The target is a cupin from Labilibaculum, or possibly one domain of that protein.

Target sequence: MGDLKLMQEYAHKGEGFSPLYISGEWQVAQINYAPNQAIGSITSIDIHFKTDELFVLLKGTAILIAAIRNDGKVLSFETTLMKQGVVYNIPKMVWHNIALEPTAEVLIFEDKNSHLGEYEIVDLSLEEQKSLTQQLKKTIFDNTQIGATK

The site runs across a strand from Phe17 to Ile22, with a loop bearing Tyr10 on one side and, farther along the surface, Thr43 and Asp123. The starting design is a 67-residue minibinder of two helices joined by a loop.

Starting sequence: SLEEEKARLRKRKREIMKKQYQLMEGVNKGGDPRAMTPEEQAEMKQLQKEQNQVGRELAKVIKALNQ

The binder's first helix lays Met17, Tyr21 and Met24 over the strand, while its Lys6 and Arg10 form salt bridges with the target's Asp123. Its loop reaches the target's Gln8 and Tyr10, and its second helix runs past Ser18, Glu15 and Thr43. All structures and binding effects here are computed, and none is measured.

When G55K/N66A is introduced, the complex is predicted to be weaker. Both edits fall in the second helix, where Gly55 grazes the target's Asn36, and Asn66 hydrogen-bonds to the Leu124 backbone and rests against Ser125 and Leu126. Alanine cannot make that side-chain bond, and lysine adds bulk, but the variant has no reliable placement on the target to show which matters.

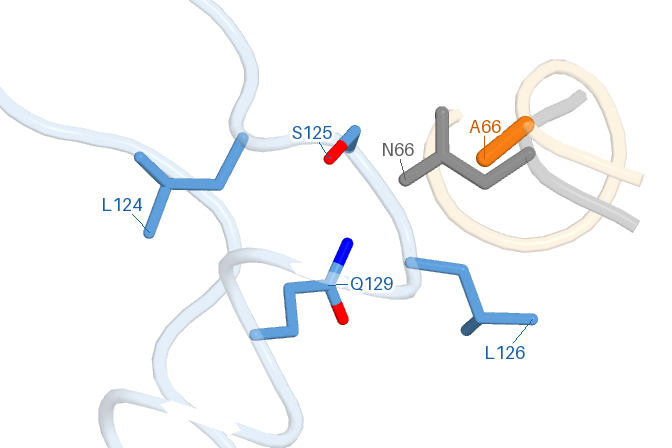
N66A beside the target's Leu124, Ser125 and Leu126, with the old side chain in gray, the new one in orange and target residues in blue. In every panel, a dashed line is a polar contact in that particular model; the text goes by what most predictions agree on, which may be fewer bonds.

With K6Q/Y21F/M24A/R56H, the binder is expected to bind less tightly. Lys6 and Arg56 give up the charges that pair with the target's Asp123 and Glu15, Tyr21 loses its hydroxyl, and alanine replaces a methionine that covers the target's Tyr10, Pro19 and Leu20. Any of these could contribute, and the variant's position on the target is uncertain.

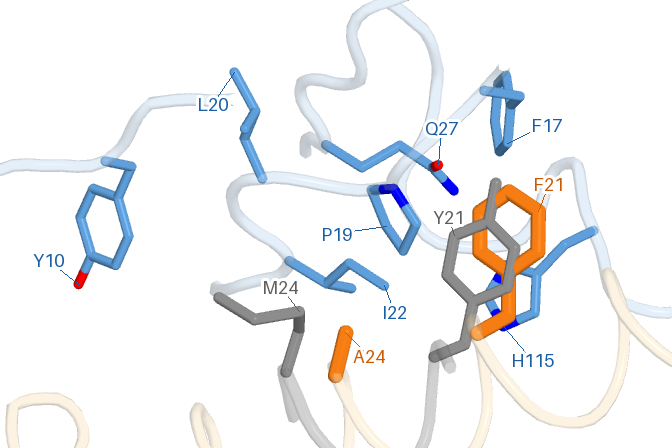
Y21F and M24A among the target's Tyr10, Phe17, Pro19, Leu20 and Ile22.

M17H/K18L renders the binder less potent in predicted binding. In the first helix, Met17 lies against the target's Phe17, while Lys18 has no lasting partner. No dependable complex emerges, but trading a flexible, nonpolar methionine for a polar ring is the likelier cause, since only that edit alters an existing contact.

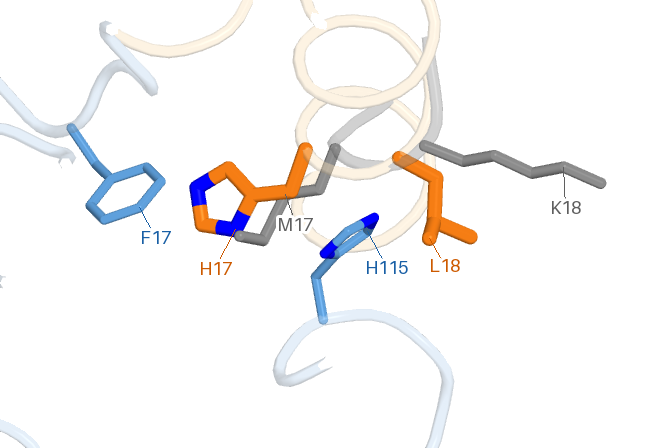
M17H and K18L near the target's Phe17 and His115.

What M17K/N28Q/Q51M/R56K does to predicted binding is weaken it greatly. Lysine brings a charge to the contact with the target's Phe17, which Gln51 also brushes. Glutamine lengthens Asn28, whose amide bonds to the target's Tyr10 and Ile22 backbone, and Lys56 keeps the charge but changes the shape of Glu15's partner. The binding mode is unresolved, so the loss belongs to the set.

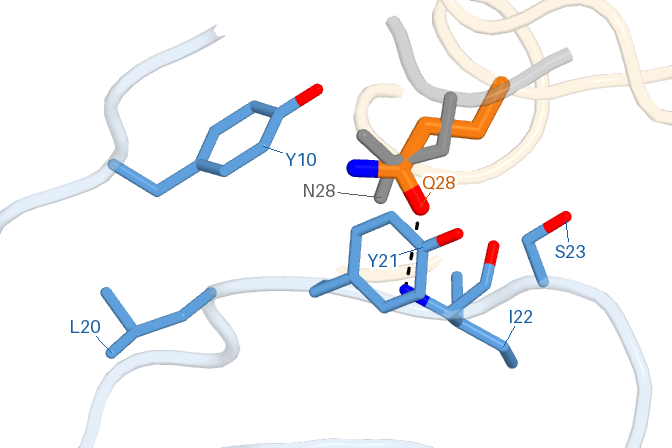
N28Q beside the target's Tyr10, Leu20, Tyr21 and Ile22.

The K29G/A35Q variant is compared with the starting design, and its predicted binding is better. Neither original loop residue holds on to the target. Gln35 now lies along the target's Gln8 and Glu9 and hydrogen-bonds to the Glu9 backbone, while Gly29 skims Ile22 and Ser23. The binder's Asn28 exchanges its hydrogen bond to Tyr10 for packing against it, and gains a bond to the Leu20 backbone. The new glutamine contacts and a more pliable loop may both help. Both edits are carried forward in the best design so far.

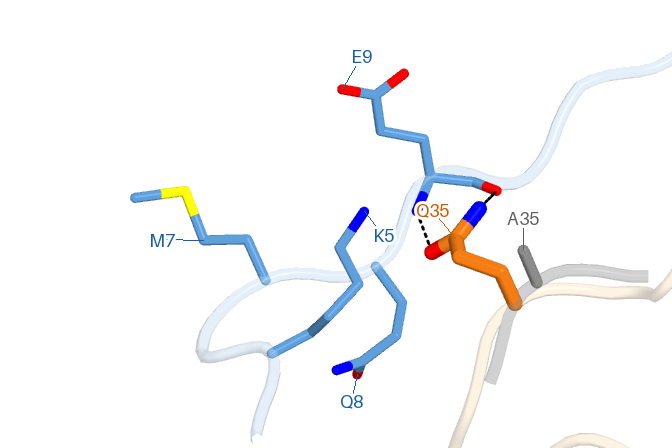
A35Q alongside the target's Met7, Gln8 and Glu9.

If this binder is edited by Y21V/Q48K/Q51R/N52Q, it is expected to bind about as strongly. Val21 keeps the target's Pro19, Ile22 and His115 but lets go of Phe17, which Arg51 now covers from the second helix. Lys48 retains His12 and loses Ser18, and Gln52 preserves the bond to the Glu15 backbone. Elsewhere, the binder's Arg14 gains a bond to Tyr119 and its Arg56 loses the salt bridge to Glu15. Gains and losses appear to balance, and the edits are not kept.

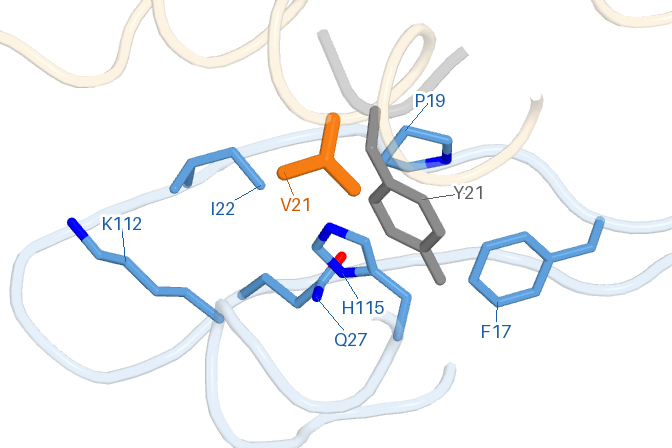
Y21V facing the target's Phe17, Pro19, Ile22 and His115.

When Q35Y/Q48T is introduced, the modelled complex is much weaker. Gln35 bonds to the target's Glu9 backbone, and Gln48 to His12 and Ser18. A rigid ring and a short, branched side chain may be unable to reproduce the reach of these two amides, though the variant cannot be placed well enough to tell.

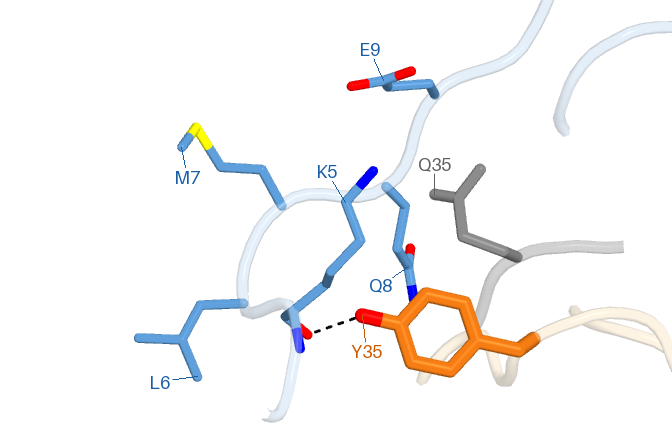
Q35Y near the target's Met7, Gln8 and Glu9.

With N28M/Q51M, the binder is expected to bind far less tightly. Met28 still touches the target's Tyr10 and Tyr21 and adds Ile22, but the hydrogen bonds to the Leu20 and Ile22 backbone and to Ser23 disappear. The binder's Met24 also loses Tyr10. Since Met51 gives up only a glancing contact with Phe17, position 28 is the probable cause: nonpolar packing seems a poor substitute for an amide that satisfies exposed backbone groups.

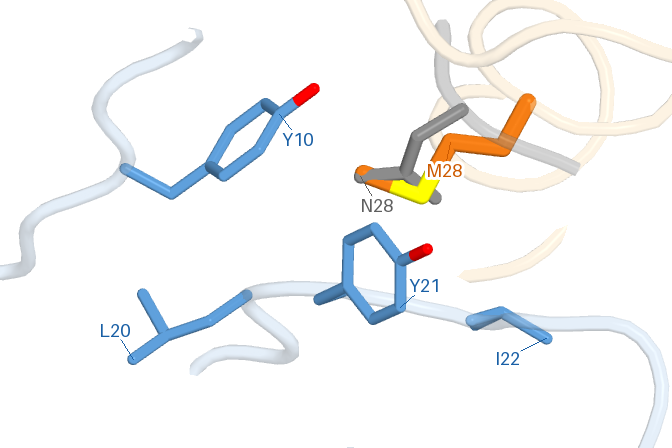
N28M against the target's Tyr10, Leu20, Tyr21 and Ile22.

R34W/I62L renders the binder much less potent in predicted binding. Arg34 in the loop bonds to the target's Tyr10 through its own backbone, and Ile62 in the second helix rests on Thr43. Tryptophan has the same backbone and leucine is an isomer of isoleucine, so these contacts do not explain the drop, and no trustworthy model of the complex is obtained.

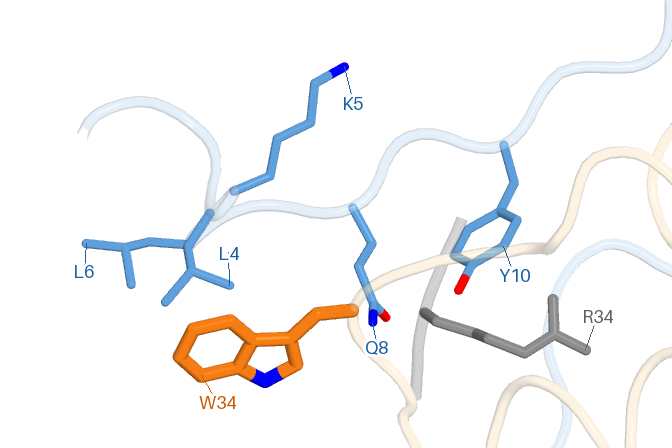
R34W near the target's Leu6, Gln8 and Tyr10.

What Q20D/M24F/N28V/P33I does to predicted binding is weaken it sharply. Asp20 shortens and charges a side chain that meets the target's Pro19 and Phe17 backbone. Phe24 puts a rigid ring where methionine fits among Tyr10, Pro19 and Leu20, Val28 removes the amide that bonds to the strand, and Ile33 replaces the proline beside Gln8. With no settled binding mode, these effects cannot be separated.

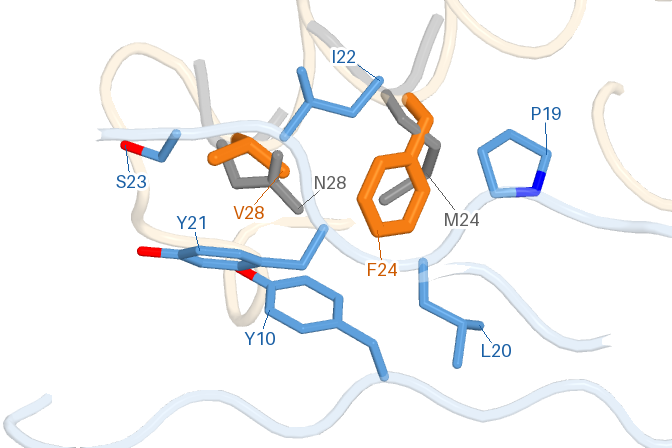
M24F and N28V, with the variant laid onto the earlier design's pose, by the target's Tyr10, Pro19, Leu20 and Ile22.

The M24L/R34F variant is compared with the best design so far, and its predicted binding is far worse. Leucine is as nonpolar as methionine, but its branch may fit badly among the target's Tyr10, Pro19 and Leu20. Phe34 again puts an aromatic ring on the loop residue whose backbone bonds to Tyr10. The variant's placement is uncertain, leaving both edits suspect.

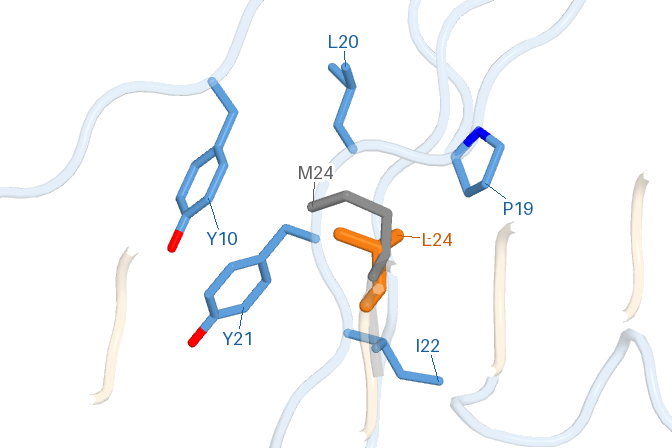
M24L among the target's Tyr10, Pro19 and Leu20.

If this binder is edited by A59V/K60A/K63R/N66A, it is expected to bind much more strongly. In the best design so far, this end of the second helix is loosely engaged: positions 59, 60 and 63 have no stable partner, and Asn66 only grazes the target's Leu126 and Gln129. Now Val59 meets Asn36, Arg63 hydrogen-bonds to the Gly40 backbone and Ala66 settles against Leu126, while Ala60 stays free. The binder's Val27 also gains Tyr10, though Arg56 loses its salt bridge to Glu15. Better seating of the helix end plausibly explains the gain, and all four edits are carried forward together.

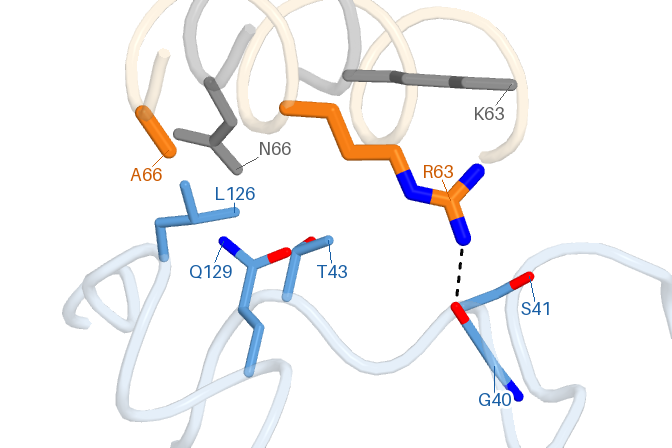
N66A and K63R near the target's Gly40, Thr43, Leu126 and Gln129.

When M17H/N28T is introduced, the predicted complex is weaker. His17 maintains contact with the target's Phe17. Thr28 keeps Tyr10, Tyr21 and the bond to the Ile22 backbone, and its own backbone bonds to Ser23, but the bond to Leu20 is gone. The binder's Val27 also leaves Tyr10. A short hydroxyl side chain seems to do only part of asparagine's job, although histidine may share the blame.

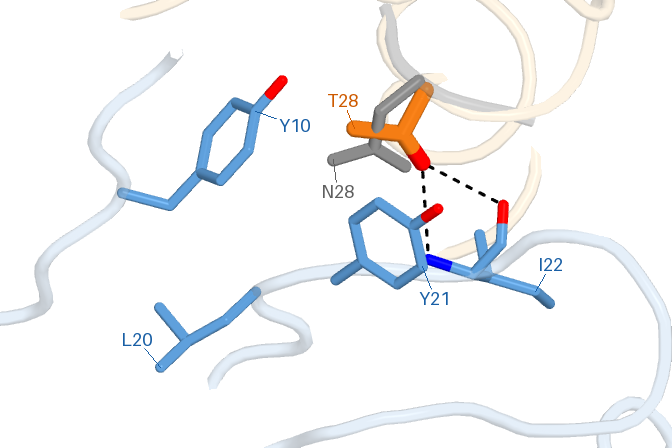
N28T beside the target's Tyr10, Leu20, Tyr21 and Ile22.

With R14L/R34Q/Q35F/R63L, the binder is expected to bind far less tightly. Phe35 and Leu63 lack the polar side chains suited to bonding with the target's Glu9 and Gly40 backbone. Gln34 alters the loop next to Tyr10, and Leu14 replaces an arginine that just reaches Tyr119. Lost backbone bonds are a reasonable guess, but no firm structure is available to check it.

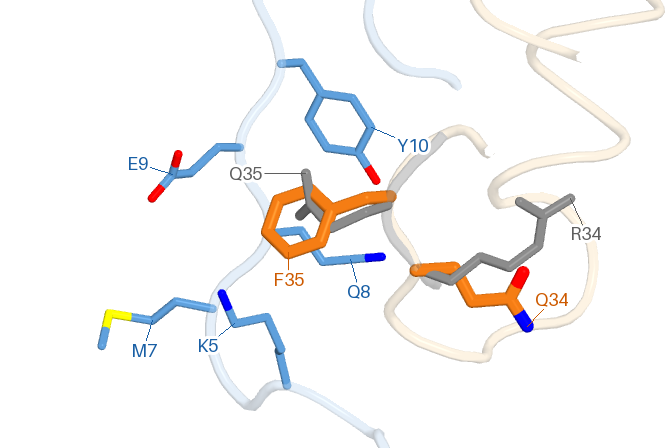
Q35F and R34Q near the target's Gln8, Glu9 and Tyr10.

S1G/M17H renders the binder less potent in predicted binding. Position 1 stays out of the interface before and after, making this nearly a test of His17 alone. Histidine still lies against the target's Phe17, while the binder's Gln20 gains a bond to that residue's backbone and Val27 loses Tyr10. Methionine's pliable, nonpolar chain probably suits the ring better, consistent with the poorer predictions for the earlier His17 and Lys17 variants.

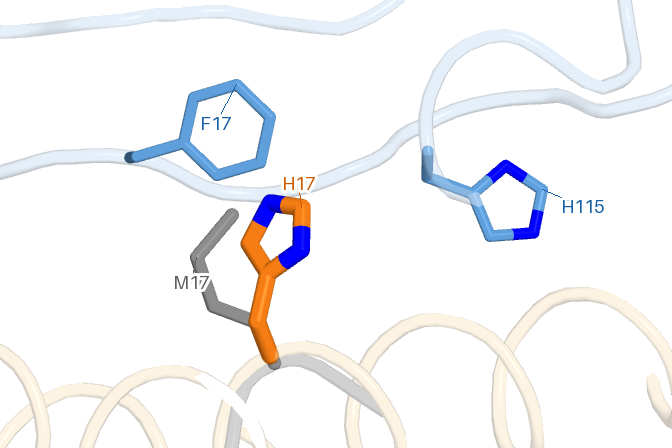
M17H next to the target's Phe17 and His115.

What Y21K/D32N/Q48E/N52L does to predicted binding is weaken it. Tyr21 spans the target's Phe17, Pro19, Ile22 and His115 and hydrogen-bonds to Gln27, whereas Lys21 reaches only Ile22. Leu52 stays against Glu15 but loses the bond to its backbone. Glu48 preserves the Ser18 contacts and Asn32 remains unengaged, which points to positions 21 and 52 as the likely sources of the loss.

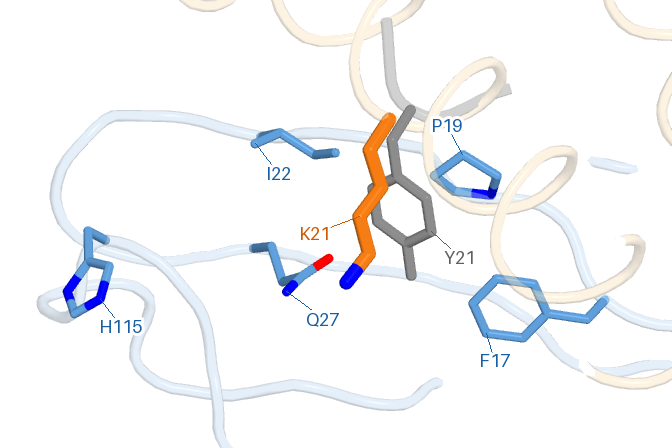
Y21K facing the target's Phe17, Pro19, Ile22, Gln27 and His115.

The G55K/R56A variant is compared with the best design so far, and its predicted binding is roughly equivalent. Lys55 makes fuller contact with the target's Asn36 than glycine does, and the binder's Val59 picks up Ser41, while Ala56 gives up Pro35. This looks like an even trade, and it suggests that Arg56 is dispensable in this setting. Neither edit is kept.

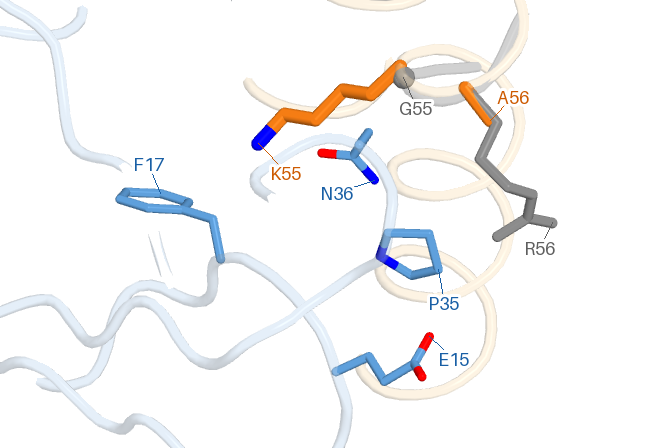
R56A and G55K near the target's Glu15, Pro35 and Asn36.

If this binder is edited by Y21D/P33K/V59Q/I62V, it is expected to bind less strongly. Asp21, like lysine before it, retains only the target's Ile22. The other positions hold their contacts, Val62 with Thr43 and Asp123, and two add hydrogen bonds, Lys33 to Ser23 and Gln59 to the Ser41 backbone. These additions apparently cannot make up for uncovering the largely nonpolar patch beneath the binder's Tyr21.

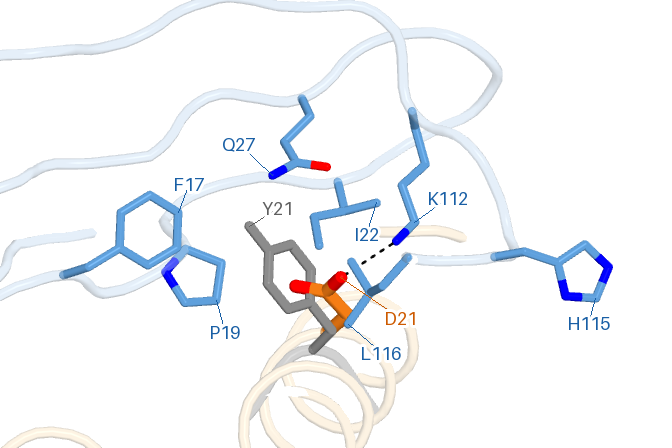
Y21D facing the target's Phe17, Pro19, Ile22, Gln27 and His115.

When M44Y/G55T is introduced, the modelled complex is much weaker. Both second-helix positions go from slight to definite contact, Tyr44 bonding to the target's Ser18 and Thr55 meeting Asn36. The binder's Gln48 and Gln51 also gain bonds to the Phe17 backbone. However, its Tyr21 loses the bond to Gln27, Gln48 no longer packs against Ser18, and Ile62 leaves Asp123. The added bulk may shift the binder, but the contacts do not fully account for so large a drop.

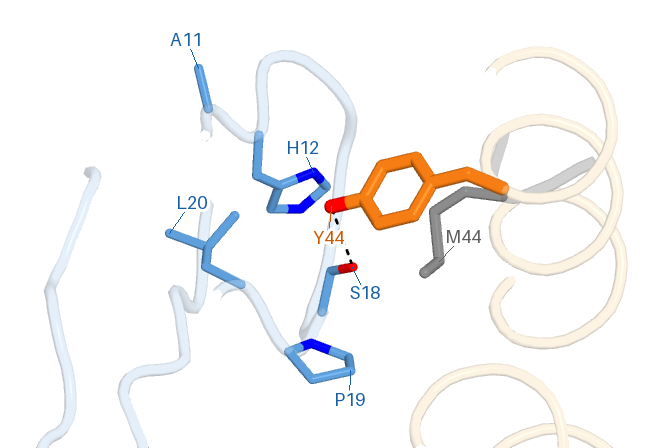
M44Y near the target's His12, Ser18 and Pro19.

The best design overall is the start plus K29G/A35Q and A59V/K60A/K63R/N66A. It is predicted to bind far better than the starting design, and its interface is modelled with confidence.

Final sequence: SLEEEKARLRKRKREIMKKQYQLMEGVNGGGDPRQMTPEEQAEMKQLQKEQNQVGRELVAVIRALAQ

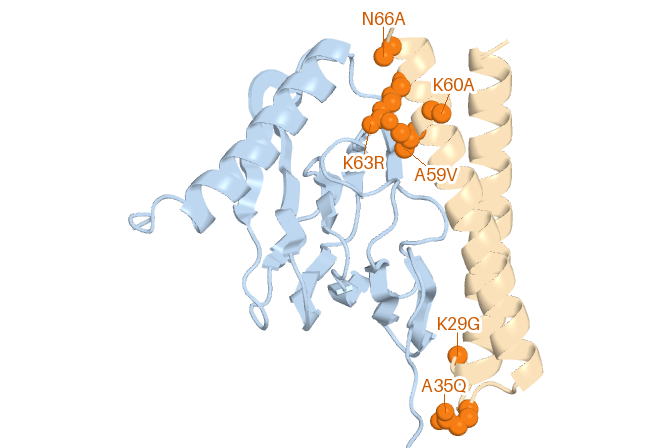
The whole final complex, with the target in pale blue, the binder in pale orange and the side chains that differ from the start as orange spheres.

The predictions favor a binder whose first helix covers the target's Phe17, Pro19, Leu20 and Ile22 with nonpolar surface. That means methionine at binder positions 17 and 24 and tyrosine at 21, although valine at 21 is tolerated in a variant where Arg51 covers Phe17. At 28 they favor asparagine, whose short amide bonds to the backbone of Leu20 and Ile22. In the loop, the preferred combination is Gly29, Arg34 and Gln35, the last two bonding to the target's Tyr10 and Glu9.

Along the second helix, the predictions favor polar side chains at 48 and 52 for the target's Ser18 and Glu15 backbone, compact nonpolar ones at 59, 62 and 66 for Asn36, Thr43 and Leu126, and arginine at 63 for the Gly40 backbone. Lys6 and Arg10 remain paired with the target's Asp123, though their contribution is not isolated, and positions 55 and 56 have some latitude.

The predictions disfavor histidine or lysine at 17, a charge at 21, replacement of Met24 or Asn28, aromatic rings at 34 or 35, and added bulk at 44 and 55 together. Most of this evidence comes from combined edits, so it is firmer for the sets than for any one residue. Extra contacts at the margins are not expected to pay when they come at the expense of the nonpolar cover or the bonds to the target's backbone.